# Fitting a minibinder to the loops of an Mth938-like protein

How does a helical binder grip a surface made of loops? On the Mth938-like domain-containing protein, the site mixes aromatic and aliphatic side chains with charges and exposed backbone. A partner has to cover the greasy parts without stranding polar groups away from water.

Target sequence: MIDEYSFGRIVIDGKTYRQDVIVYPDRVKPNWWRREGHSLCLEDLEEVLRDPPEVLVIGTGYVGLMRVPREVREKLEEMGIQVVVEKTGKAYRTFNKLLSEGRRVVAALHLTC

Starting binder, 92 residues: SSEFNYEEKKDIRFTFEDVEMMFRAQQRLVRELRRLGLFRGRYRREYARLQRLYRRARRHPNDQRVLLEFAVFFEDLHYRGQRMIEEYREAQ

Modelled complex:
Amino acid sequence: MIDEYSFGRIVIDGKTYRQDVIVYPDRVKPNWWRREGHSLCLEDLEEVLRDPPEVLVIGTGYVGLMRVPREVREKLEEMGIQVVVEKTGKAYRTFNKLLSEGRRVVAALHLTC
Amino acid sequence: SSEFNYEEKKDIRFTFEDVEMMFRAQQRLVRELRRLGLFRGRYRREYARLQRLYRRARRHPNDQRVLLEFAVFFEDLHYRGQRMIEEYREAQ
Repeated sequence: MIDEYSFGRIVIDGKTYRQDVIVYPDRVKPNWWRREGHSLCLEDLEEVLRDPPEVLVIGTGYVGLMRVPREVREKLEEMGIQVVVEKTGKAYRTFNKLLSEGRRVVAALHLTC
Repeated sequence: SSEFNYEEKKDIRFTFEDVEMMFRAQQRLVRELRRLGLFRGRYRREYARLQRLYRRARRHPNDQRVLLEFAVFFEDLHYRGQRMIEEYREAQ
């Protein structure tokens, strides 16, 4: 469960991360690097897509600067994934809620802008 | 890195206080880069440009285009600096 988030900093199960993360129900992938740092592509989600979740929550950053192109969102939805795109301050709360409800949810979170 | 596209980002709203927060984060990263001997060359020159964009944002704190230009440049520079530190530490 995600404990707190502020610009450039997220605390998950008592551990602090200062770089982008992918959060699974039972583990965290730290140091999530993207091919283009402020625009998401499907290759950035390769690990997630090996075992697709029911819901993928995408945190676009503190001010929402990370782009999620329409074609990327559409392809994820074609694979049967419910996609939620929100600023990270809202996205982490959505992840916690869905996790507490027993959903198979993963969060891909951009921590800075 | 992607080209700046104002039309794709024109609905993003943030304040000069957000810009100050970003700049403080970059200053902290630069201190670490200096400590590791990584603050030089192109990265140093780009940081000088970021400082100029910051001063412009201070003069025009309600101009969303000015603030957005800062934020986009910050994001790219900050991301690359973080990666430089990670690569350095992996090589140790």

Every structure and binding effect here is computed, not measured. Each trial alters the best design so far, called the template, and is compared with it.

## Trial 1: E86H

E86H, in helix 3, is predicted to strengthen binding. Glu86 lies against the target's Asn31 and Trp33 and hydrogen-bonds to the latter. Histidine keeps both neighbours without that bond, so a largely neutral side chain may suit this spot better than a carboxylate. His86 joins the template.

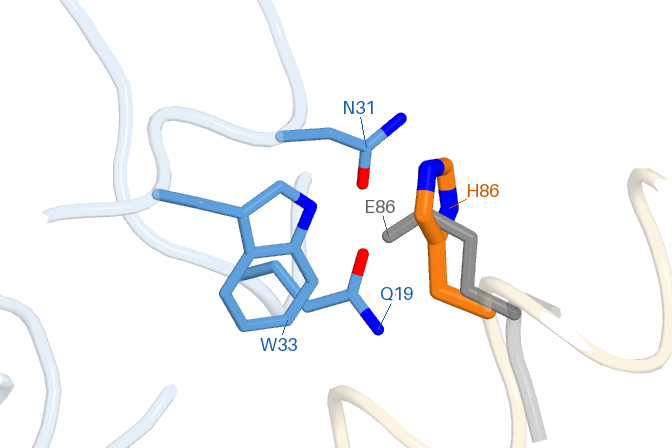
E86H beside target Gln19, Asn31 and Trp33, with the old side chain gray, the new one orange and target residues blue. The close-ups each come from a single predicted structure, whose polar contacts are dashed; the text counts only contacts that most of the models share.

## Trial 2: L68D+E75Q+Y79K

Together, L68D+E75Q+Y79K in helix 3 are predicted to weaken binding greatly. Asp68 loses leucine's faint touch on target Leu65. Gln75 keeps a hydrogen bond to target His110 but drops those to Thr112 and the Cys113 backbone. Lys79 trades tyrosine's bond to the target's Arg34 backbone for a salt bridge with Asp20, while bringing positive charge near Arg34. The binder also shifts, and no single change can be blamed.

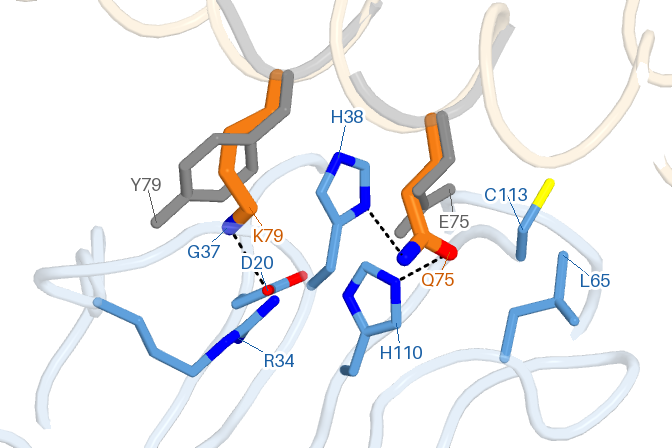
E75Q and Y79K among target residues including Asp20, Arg34, His110 and Cys113.

## Trial 3: I12V+Q82L+H86I

Predicted binding holds about steady with I12V+Q82L+H86I. In the binder's loop, Val12 meets target Val63 and Leu65 as isoleucine does. Leu82 gives up glutamine's hydrogen bond to the target's Arg18 backbone, while Ile86 adds contact with target Gln19. Losses and gains may cancel, and the template stays.

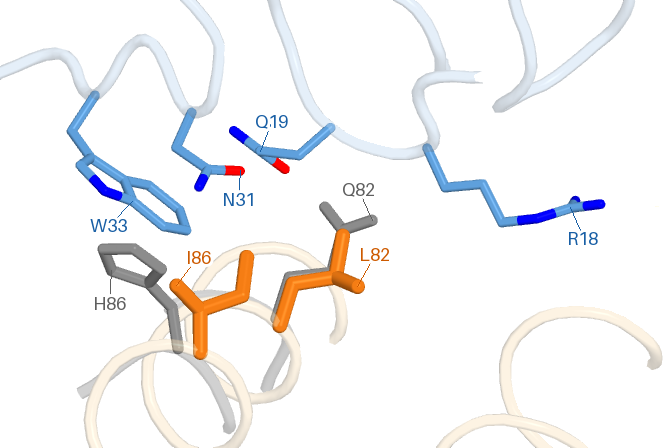
H86I and Q82L with target Arg18, Gln19, Asn31 and Trp33.

## Trial 4: K9E+F14N+E75W

K9E+F14N+E75W is predicted to weaken binding sharply. In the loop, Glu9 lets go of target Leu65, and Asn14 only grazes target Val63, where phenylalanine packs. Trp75 spreads onto the target's His38, Leu65 and Met66 but forfeits bonds to Thr112 and Cys113. A broader footprint at one position does not rescue this combination.

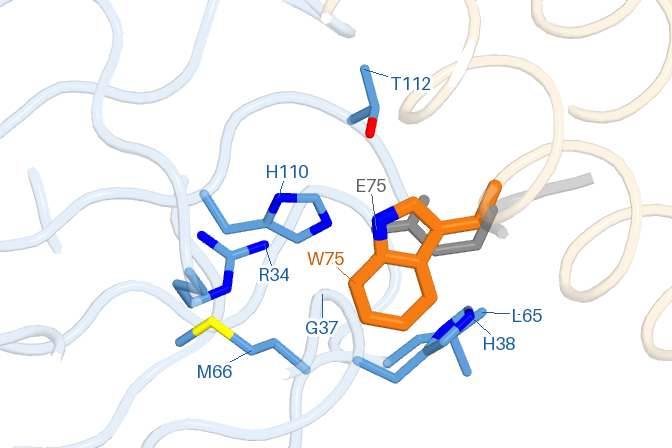
E75W amid target residues including His38, Leu65, Met66, His110 and Thr112.

## Trial 5: A25S

A25S, in helix 1, leaves predicted binding essentially unchanged. Serine rests against target Phe7, which alanine hardly reaches. A hydroxyl probably gains little from an aromatic neighbour, and Ala25 stays.

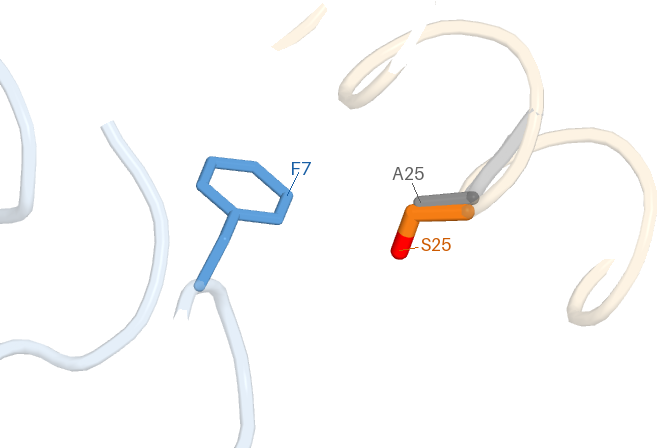
A25S next to target Phe7.

## Trial 6: Q82D

The helix 3 change Q82D is expected to weaken binding. Aspartate touches target Gln19 and Trp33 but lacks glutamine's hydrogen bond to the Arg18 backbone. Leucine also loses that bond in trial 3, alongside other changes and at no net cost, so the added charge may be part of the problem.

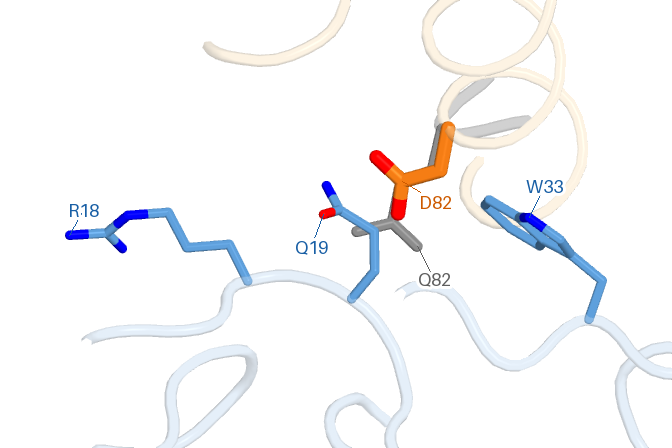
Q82D with target Arg18, Gln19 and Trp33.

## Trial 7: A71F

Placing A71F in helix 3 is predicted to weaken binding. Alanine skims target Leu65 and Cys113, whereas the ring presses on both and on Val63. Although binder Asp18 gains a hydrogen bond to target Tyr62, the binder's Ile12, Phe14 and Met22 each lose a contact. The ring seems to crowd out existing packing.

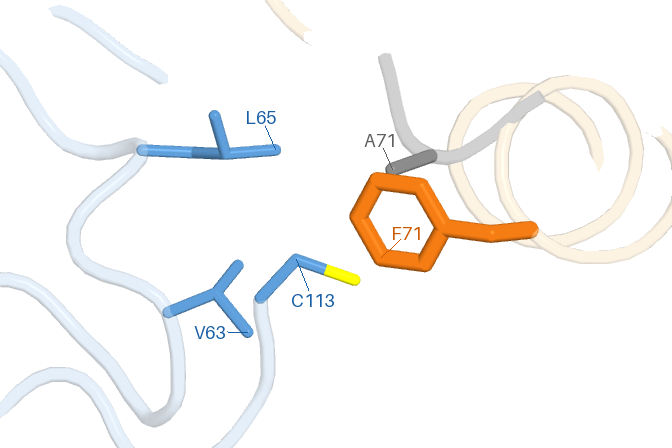
A71F with target Val63, Leu65 and Cys113.

## Trial 8: F14H

F14H is predicted to weaken binding by a wide margin. Both rings sit against target Val63 from the binder's loop, so the contacts do not explain the drop. Polar histidine may simply be a poor partner for valine's methyl groups.

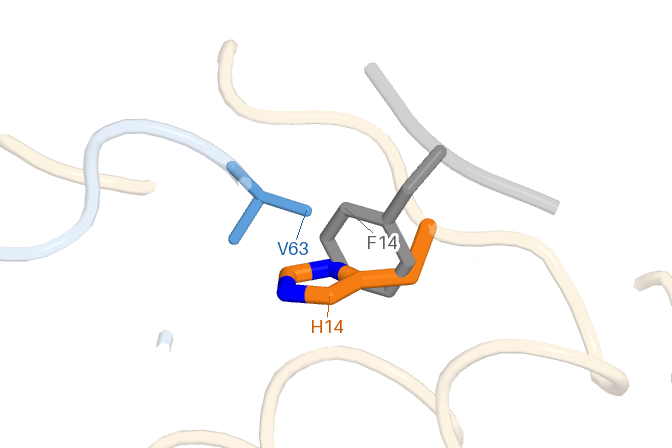
F14H beside target Val63.

## Trial 9: F74L

With F74L in helix 3, modelled binding is about the same. Phenylalanine leans on target Phe7 and Cys113, while leucine merely brushes Cys113. That aromatic packing appears dispensable, though the template keeps it.

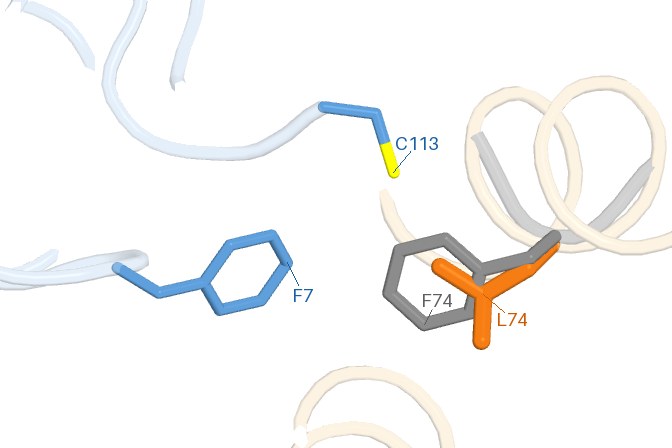
F74L with target Phe7 and Cys113.

## Trial 10: Y79W+R83Y+H86W

The helix 3 set Y79W+R83Y+H86W makes little difference to predicted binding. All three positions touch target Trp33 before and after. Trp79 lies against target Arg34 instead of hydrogen-bonding to its backbone. More aromatic surface brings no evident net benefit, and the set is not kept.

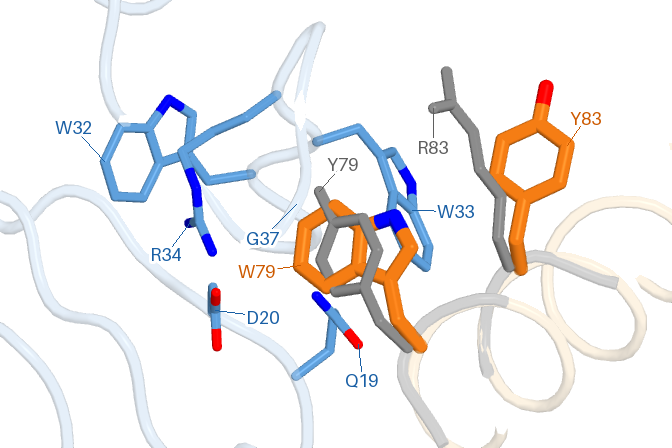
Y79W and R83Y near target residues including Trp33, Arg34 and Gly37.

## Trial 11: L68V

L68V is computed to weaken binding. Leucine's marginal contact with target Leu65 disappears, and binder Glu75 rearranges toward target His38 and Leu65. So faint a contact hardly explains the result; valine's lower preference for helices may contribute.

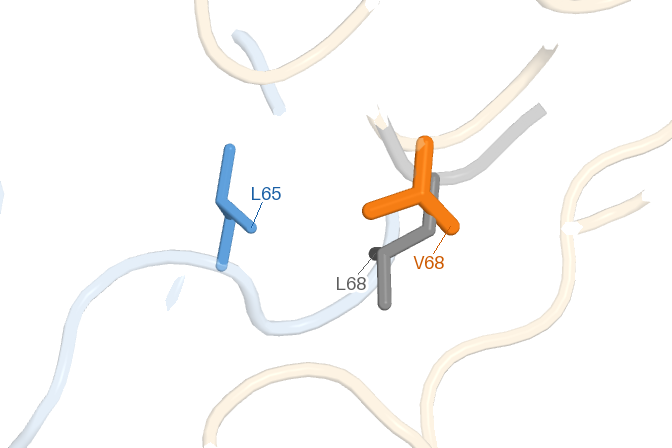
L68V near target Leu65.

## Trial 12: D18W

In helix 1, D18W is predicted to weaken binding. Tryptophan settles onto target Tyr62 and Val63, which aspartate scarcely meets, while binder Glu75 moves its packing from target His110 to Leu65. The cause is unclear, but bulk here may disturb the neighbouring fit.

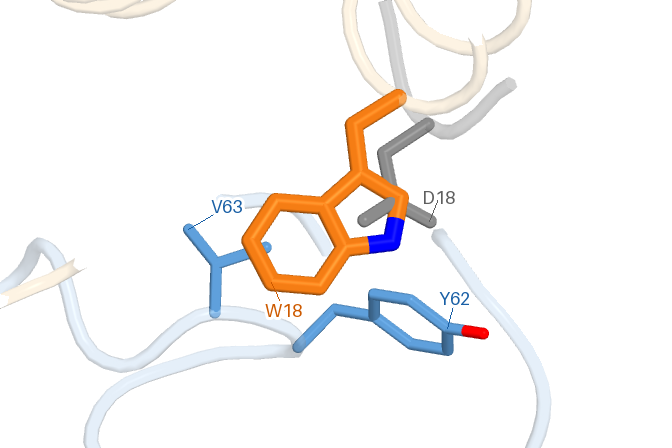
D18W with target Tyr62 and Val63.

## Trial 13: F74E

F74E has no clear effect on predicted binding. Glutamate keeps only a trace of the ring's contact with target Phe7 and Cys113. With leucine and a charged residue both tolerated, position 74 probably contributes little.

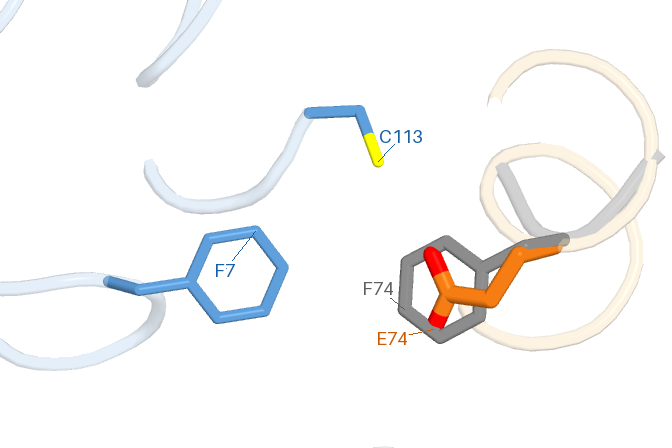
F74E beside target Phe7 and Cys113.

## Trial 14: M21L

Modelled binding stays level after M21L in helix 1. Leucine covers target Phe7 and Tyr62 just as methionine does, suggesting that either hydrophobic chain serves. Met21 remains.

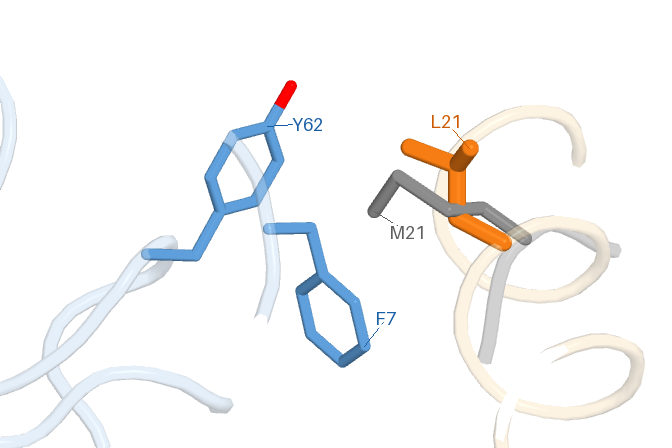
M21L with target Phe7 and Tyr62.

## Trial 15: F14V

F14V is predicted to strengthen binding. Valine touches target Val63 more lightly than phenylalanine, so added contact is not the reason. Given the histidine result, this loop position may prefer a nonpolar side chain, with a compact one easier to fit. Val14 enters the template.

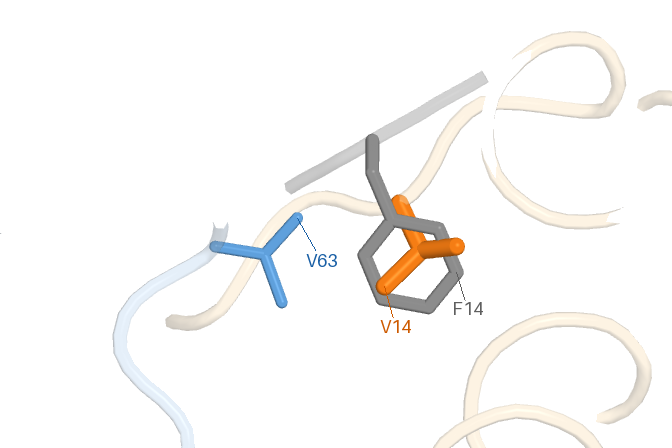
F14V next to target Val63.

## Trial 16: K9R

The loop change K9R leaves expected binding much as it is. Lysine rests on target Leu65, whereas arginine lies against target Arg67. Pairing two positive charges may cost little if water can still reach them.

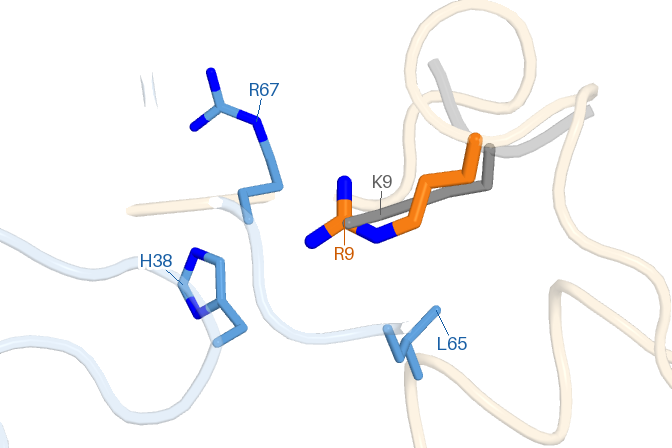
K9R with target His38, Leu65 and Arg67.

## Trial 17: K9H

K9H is roughly neutral for predicted binding. Histidine preserves lysine's contact with target Leu65, though binder Tyr79 loses its packing against target Arg34. Position 9 looks tolerant, and the template is unchanged.

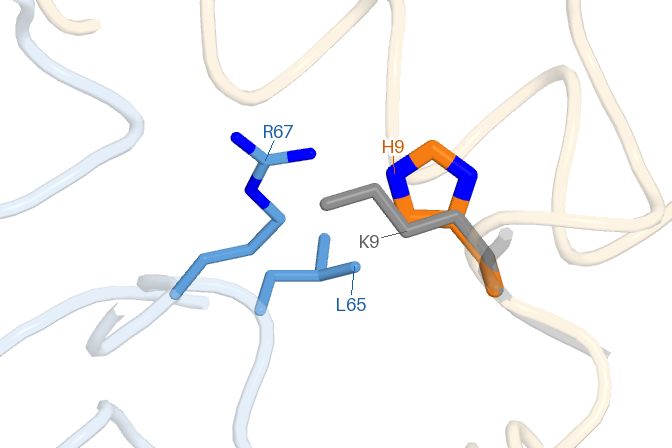
K9H beside target Leu65 and Arg67.

## Trial 18: A71I

A71I yields about the same computed binding. Isoleucine firms up alanine's light touch on target Cys113, but binder Val72 parts from target Leu65. It may be less disruptive than phenylalanine, yet offers no gain, so Ala71 stays.

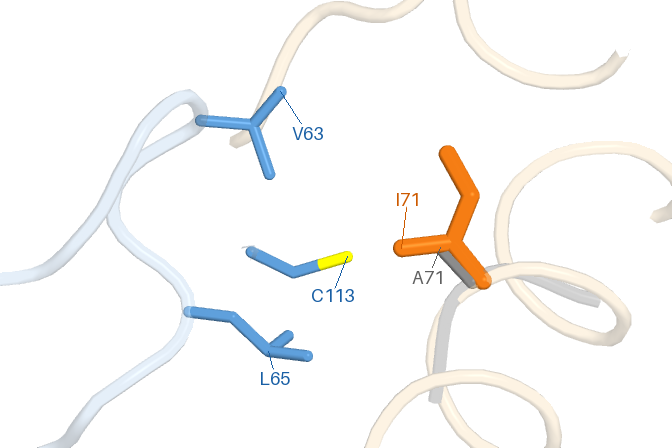
A71I among target Val63, Leu65 and Cys113.

## Trial 19: K9Y+M22F+E75S

Combining K9Y+M22F+E75S is predicted to strengthen binding. Tyr9 stays on target Leu65, and Phe22 in helix 1 adds target Val63 to methionine's partners, Phe7 and Cys113. Ser75 surrenders glutamate's hydrogen bonds and nestles against target His38 and Cys113. Binder Glu8 also gains a salt bridge with target Arg67. Better hydrophobic cover or removing a partly buried charge could help, but neither is tested alone. All three changes are kept.

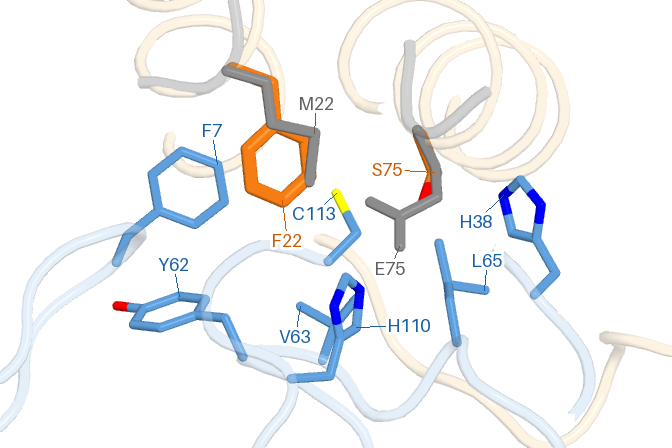
E75S and M22F with target residues including Phe7, His38, Val63 and Cys113.

## The design with K9Y+F14V+M22F+E75S+E86H

The best design overall carries these five changes and is predicted to bind far more strongly than the start, with a confidently modelled interface.

Final sequence: SSEFNYEEYKDIRVTFEDVEMFFRAQQRLVRELRRLGLFRGRYRREYARLQRLYRRARRHPNDQRVLLEFAVFFSDLHYRGQRMIHEYREAQ

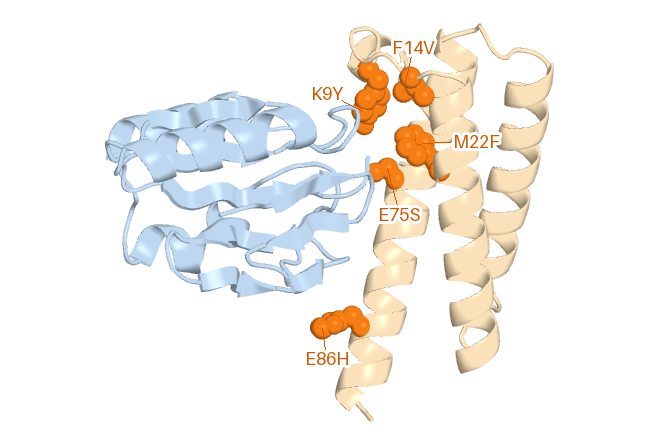
The whole final complex, with the target pale blue, the binder pale orange and side chains that differ from the start as orange spheres.

## What this target wants

The predictions favor well-fitted nonpolar cover over the target's Phe7, Tyr62, Val63, Leu65 and Cys113. The binder supplies it through Tyr9, Ile12 and Val14 in the loop, and Met21 and Phe22 in helix 1. Position 14 does best compact and nonpolar, while 21 also accepts leucine, and 9 and 74 are fairly permissive. A small, neutral Ser75 is favored, at least alongside Tyr9 and Phe22.

Around target Trp33, the binder's Tyr79, Gln82, Arg83 and His86 form a second patch, with Tyr79 and Arg83 hydrogen-bonding to the target's Arg34 backbone. Here the predictions favor side chains that offer packing surface without negative charge, particularly at 82 and 86.

They also argue against histidine at binder position 14, valine at 68, and large rings at 18 or 71, where extra contact comes with weaker predicted binding.